# Editing a minibinder against Cryptochrome-1

The target is the photolyase/cryptochrome alpha/beta domain of Cryptochrome-1 from Arabidopsis thaliana.

Target sequence: GCSIVWFRRDLRVEDNPALAAAVRAGPVIALFVWAPEEEGHYHPGRVSRWWLKNSLAQLDSSLRSLGTCLITKRSTDSVASLLDVVKSTGASQIFFNHLYDPLSLVRDHRAKDVLTAQGIAVRSFNADLL

Starting binder: SISKRLFPTFIIKDPDGEPLYLIVEGHELVEEAKRILEKLEELVRKNPEKMRKIAKKARENNSIFYLGEESMKELVKLIEEN

All structures and binding outcomes here are computed predictions, not measurements.

## Variant 1: S63G

Next to the starting design, the S63G variant is predicted to bind better. Binder position 63 sits in a loop and only grazes target K73 as either serine or glycine, so contacts don't explain the gain. Glycine allows backbone angles that other residues find difficult, which may help the loop settle. S63G becomes the running best.

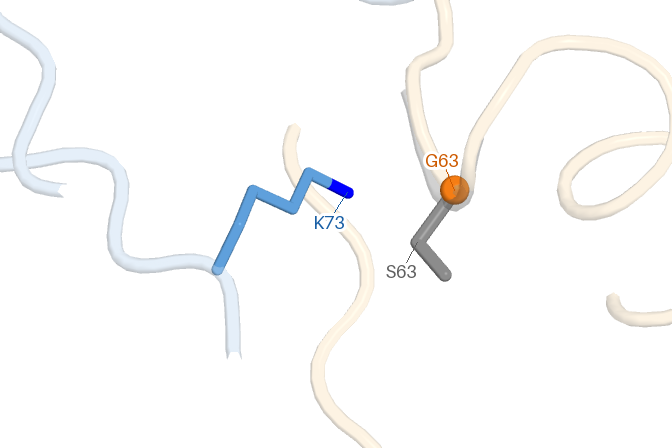
S63G near target K73, with the old side chain in gray, the new one in orange and target residues in blue. Each close-up shows one of several predicted models, with close polar atoms joined by dashes; a bond that most other predictions lack is treated as absent in the text.

## Variant 2: N61L

Adding N61L should make little difference to predicted binding. The loop asparagine's side chain hydrogen-bonds to target S88 and rests against it, whereas leucine keeps only the backbone hydrogen bond. New packing may compensate, as binder N62 meets target D84 and binder I64 meets target V85 and T89. The edit is not kept.

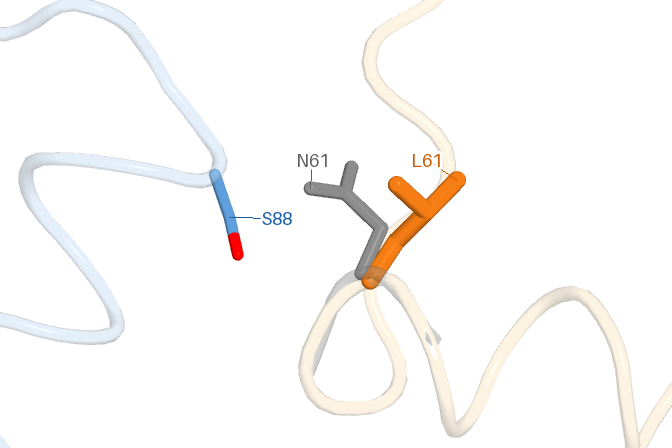
N61L beside target S88.

## Variant 3: F7L/N62A

One would expect F7L/N62A to bind far more weakly than the running best. Before these loop edits, binder F7 lies against target C2, P27 and I29, and the backbone of binder N62 hydrogen-bonds to target K73. Afterward, the binder cannot be placed reliably, and neither edit can be singled out as the cause.

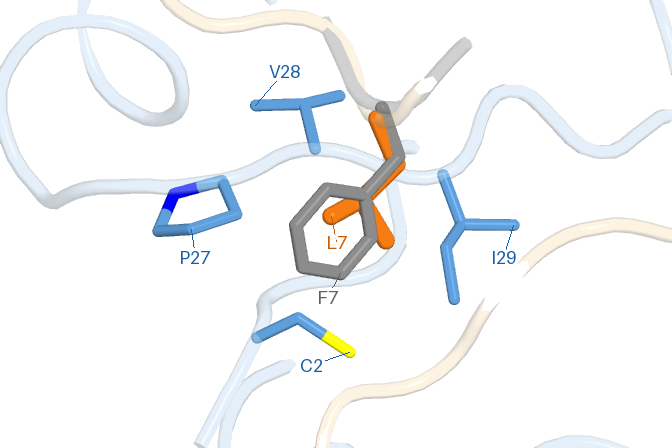
F7L with target C2, P27, V28 and I29.

## Variant 4: I11E/N62A

For the binder carrying I11E/N62A, predicted association is probably disfavored relative to the running best. On the binder's first strand, E11 forms a salt bridge with target R64, which isoleucine hardly reached. Binder A62 keeps the backbone bond to target K73 and packs against D84 and V85. However, the binder shifts, and its N61 loses hold of target S88, which may outweigh the new contacts.

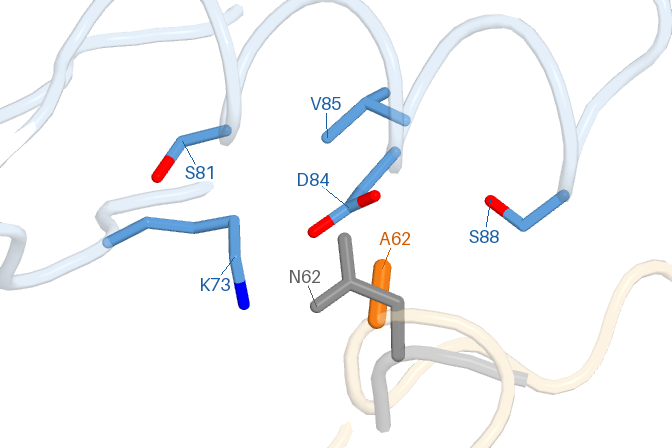
N62A with target K73, D84, V85 and S88.

## Variant 5: P8H

With P8H, interaction with the target is predicted to be strongly disfavored. Histidine rests on target G67, which the loop proline only brushed, but binder R5, Y21 and N61 lose hydrogen bonds to target V23, T72 and S88, respectively. Proline restricts the backbone, so its value may lie in shaping the loop and positioning the rest of the binder.

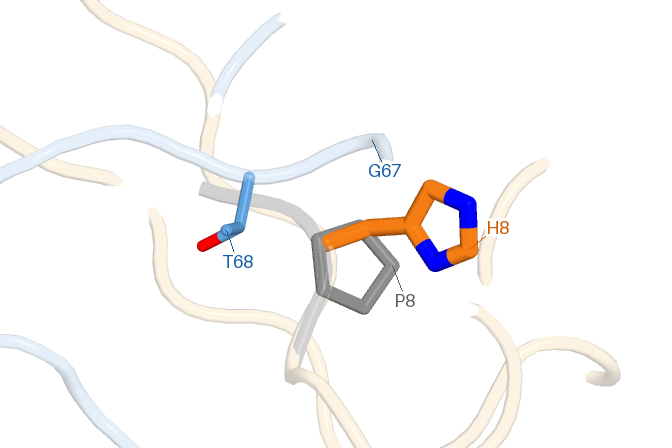
P8H next to target G67 and T68.

## Variant 6: L6I

Against the running best, L6I likely loses on predicted binding by a wide margin. Binder L6 reaches from its loop to target V28, L66 and T68; with isoleucine, no dependable bound arrangement emerges. The side chains are the same size, but isoleucine branches closer to the backbone and may fit this spot less well.

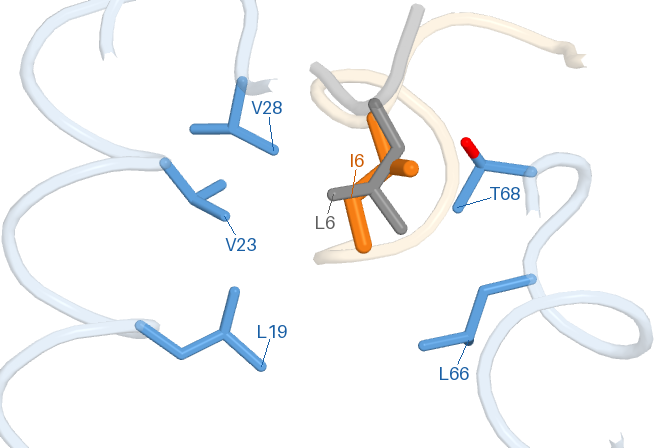
L6I among target L19, V23, V28, L66 and T68.

## Variant 7: L6I/I11P

Next to the running best, L6I/I11P is predicted to bind worse. Binder I6 still meets target L66 and T68 but loses V28, consistent with a shape mismatch. Binder P11 packs against target R64 and C69, while binder R5 and T9 gain hydrogen bonds to the target backbone at R24 and G67. These additions may soften the loss seen with L6I alone.

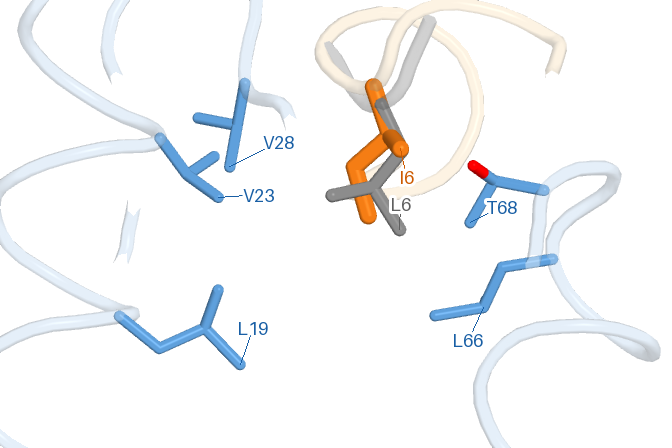
L6I in the paired variant, with target V28, L66 and T68.

## Variant 8: Y21Q

Adding Y21Q should make predicted binding much weaker. From the binder's second strand, tyrosine covers target C69 and I71 and hydrogen-bonds to the backbone of T72. With glutamine, the binder's placement becomes uncertain. A flexible side chain ending in a polar amide may be a poor partner for this largely nonpolar patch.

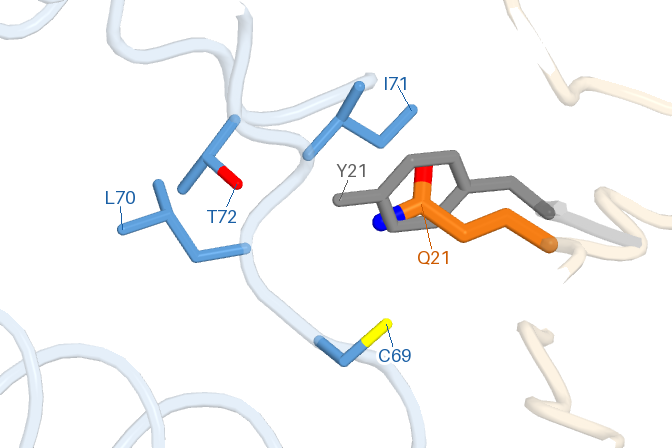
Y21Q with target C69, L70, I71 and T72.

## Variant 9: I64Q

One would expect I64Q to bind far more weakly than the running best. Binder I64, on the third strand, leans against S88 in a target helix, and the glutamine variant yields no trustworthy complex. Isoleucine is hydrophobic and well suited to strands, so it may support the binder's own fold as well as this contact.

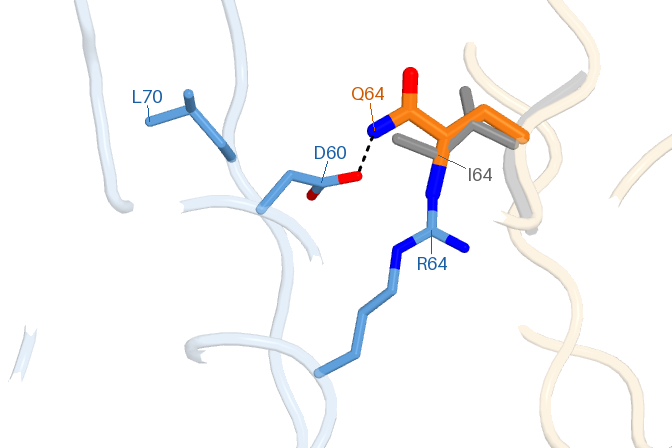
I64Q, with the old binder laid onto the new pose, near target D60, R64 and L70.

## Variant 10: Y21L

For the binder carrying Y21L, predicted association is heavily disfavored relative to the running best. Tyrosine's contacts with target C69, I71 and T72 give way to an unresolved binding position. Leucine is hydrophobic, so nonpolar character alone appears insufficient at this strand position.

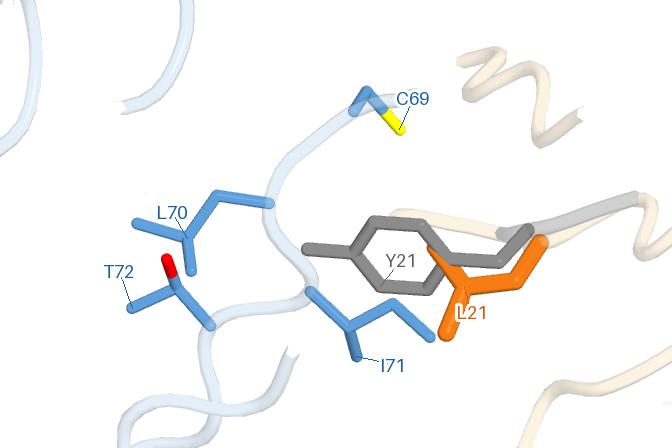
Y21L with target C69, L70, I71 and T72.

## Variant 11: L6I/P8I

With L6I/P8I, interaction is predicted to be strongly disfavored. The binder loop gives up both the leucine that meets target V28, L66 and T68 and the proline beside target G67, and no reliable placement results. L6I alone already carries a large penalty, so this says little about P8I.

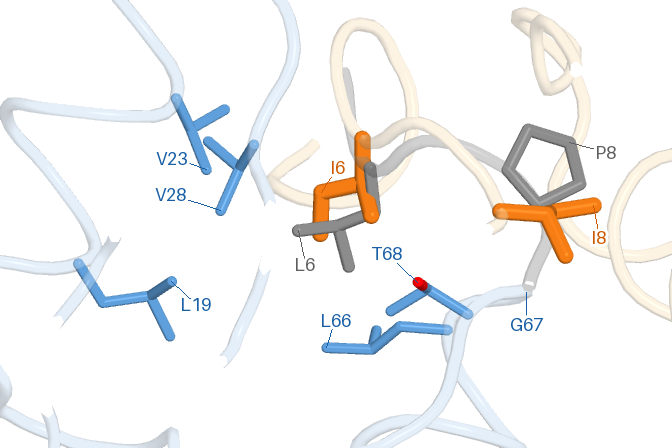
L6I/P8I with target V28, L66, G67 and T68.

## Variant 12: S3M

Against the running best, S3M likely loses on predicted binding. Serine and methionine both touch target L66 from the binder's N-terminal loop, so the contacts leave the loss unexplained. The longer, more flexible methionine finds no additional partner.

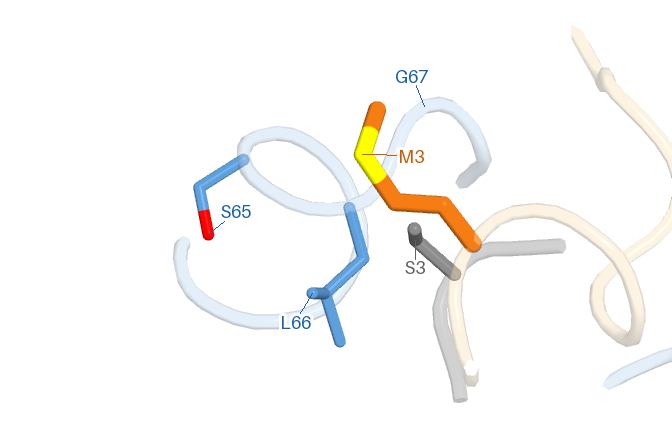
S3M beside target S65, L66 and G67.

## Variant 13: I2M

Next to the running best, I2M is predicted to bind better. Near the binder's N-terminus, isoleucine contacts target L19, V23 and L66, all in helices. Methionine keeps L19 and trades the others for V13 in a target loop. Its longer, unbranched side chain may reach across this hydrophobic surface more comfortably. I2M joins S63G in the running best.

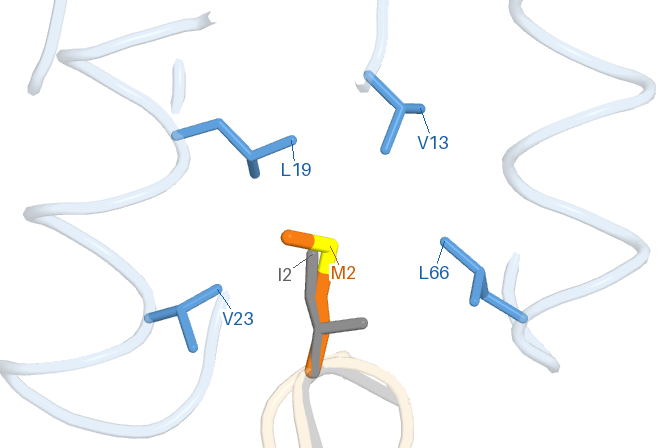
I2M among target V13, L19, V23 and L66.

## Variant 14: P8L/Y66Q

Adding P8L/Y66Q should make predicted binding far weaker. Binder L8 settles against target G67, while Q66, on the binder's third strand, retains little of tyrosine's contact with target T89. Despite some gains elsewhere, binder M2, T9 and Y21 lose packing with target V13, I71 and C69, respectively. The result echoes P8H and makes the missing proline a suspect, though neither edit is isolated.

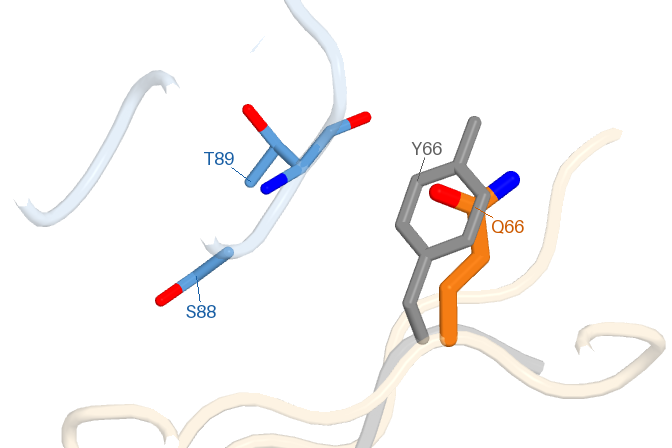
Y66Q near target S88 and T89.

## Variant 15: M2K/N61D

One would expect M2K/N61D to bind much more weakly than the running best. Binder K2 hydrogen-bonds to the backbone of target V13 and touches V23, but gives up methionine's packing against V13 and L19. Binder D61 keeps only its backbone bond to target S88. Placing a charge on a hydrophobic patch is plausibly costly, although either edit could contribute.

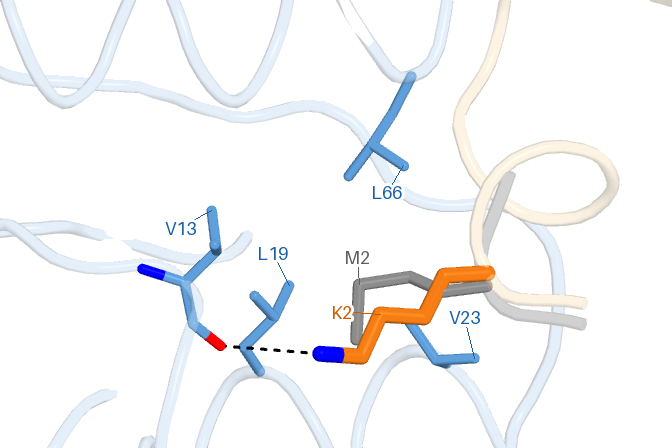
M2K among target V13, L19, V23 and L66.

## Variant 16: T9A

For the binder carrying T9A, predicted association is strongly disfavored relative to the running best. On the first strand, threonine both hydrogen-bonds to target T68 and packs against C69 and I71. Alanine merely touches T68, and binder Y21 also slips off target C69. Threonine's combination of hydroxyl and methyl groups seems well matched to this mixed surface.

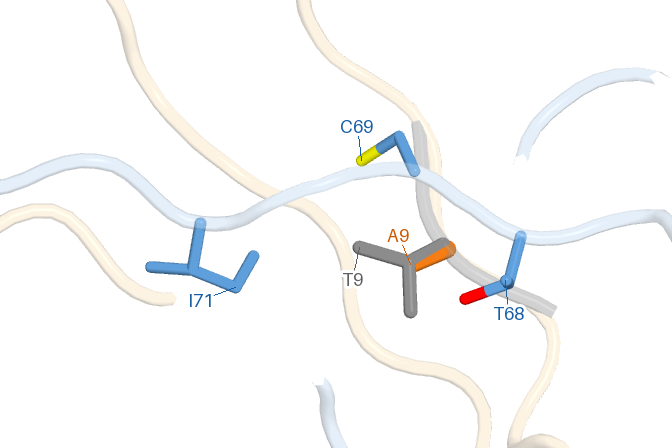
T9A with target T68, C69 and I71.

## Variant 17: F7L/Y21T

With F7L/Y21T, interaction is predicted to be favored over the running best. Binder L7 loses target C2 but keeps packing against P27 and I29, along with its backbone hydrogen bonds to V28 and T68. Binder T21 holds target I71 while releasing C69 and T72, and binder I11 picks up C69. Binder N62 adds a hydrogen bond to target K73, and binder N61 moves its side-chain bond to the backbone of target S88.

The contrast with F7L/N62A, Y21Q and Y21L suggests that both context and the exact replacement matter. Threonine may suit the strand better than glutamine or leucine, but neither edit can take the credit alone. Both are carried forward.

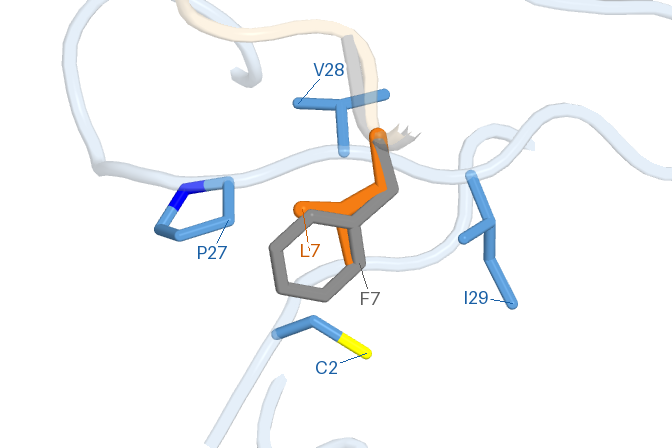
F7L beside target C2, P27, V28 and I29.

## Variant 18: M2D/N62D

Against the running best, M2D/N62D likely loses on predicted binding. Binder M2 now spans target V13, L19 and V23, whereas the short, charged aspartate only skims V23. Binder D62 turns the side-chain hydrogen bond with target K73 into a salt bridge, but also sits near the target's negatively charged D84. Lost packing and charge repulsion may both count against the pair.

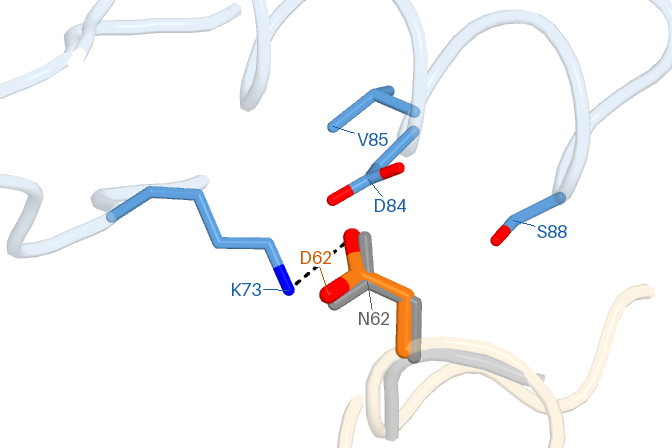
N62D with target K73, D84, V85 and S88.

## Variant 19: Y66T

Next to the running best, Y66T is predicted to bind about equally well. Tyrosine rests on target T89, while the smaller threonine only brushes S88 and T89, and binder M2 loses target V13. The aromatic ring appears dispensable in this setting, but the edit brings no clear gain and is not kept.

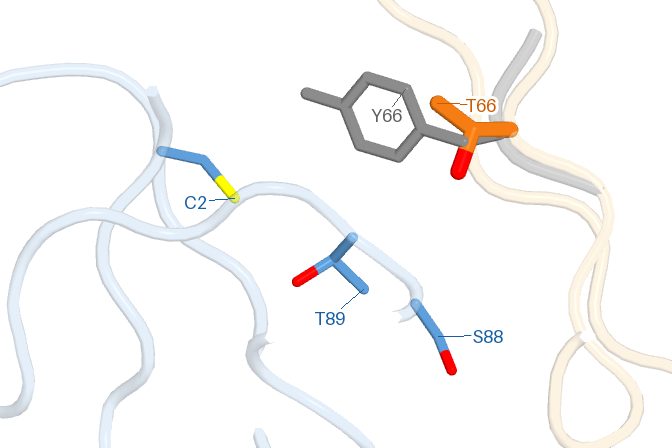
Y66T near target C2, S88 and T89.

## The final design: I2M/F7L/Y21T/S63G

The overall best is variant 17, which carries I2M/F7L/Y21T/S63G. It is predicted to bind far better than the start, and its interface is modelled with confidence.

Final binder: SMSKRLLPTFIIKDPDGEPLTLIVEGHELVEEAKRILEKLEELVRKNPEKMRKIAKKARENNGIFYLGEESMKELVKLIEEN

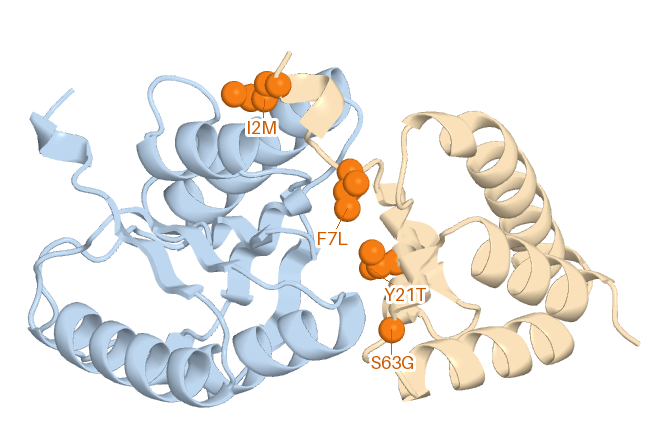
The final complex, with the target in pale blue, the binder in pale orange and side chains that differ from the start as orange spheres.

## What this target wants from a binder

The predictions favor hydrophobic side chains of particular shapes in the binder's N-terminal loop: methionine at 2 for target V13, L19 and V23, and leucine at 6 for target V28, L66 and T68. The backbone at binder positions 5 and 7 hydrogen-bonds to target V28. Serine at 3 and proline at 8 fare better than their tested replacements.

On the binder's strands, they favor threonine at 9, which serves both polar T68 and nonpolar C69 and I71 on the target, and isoleucine at 64 against target S88. Threonine at 21 is favored together with leucine at 7, while position 66 accepts tyrosine or threonine. Binder I23, never edited, adds packing against target I29 and I71. In the loop before the third strand, neutral N61 and N62 supply hydrogen bonds to target S88 and K73, though 61 tolerates leucine, and glycine is preferred at 63.

The predictions argue against isoleucine at binder position 6, replacing the proline at 8, alanine at 9, glutamine or leucine at 21, and glutamine at 64. Charges at 2, 61 and 62 also look unpromising, although they appear only in paired edits. A new salt bridge or hydrogen bond is no guarantee of better predicted binding when existing contacts are lost alongside it.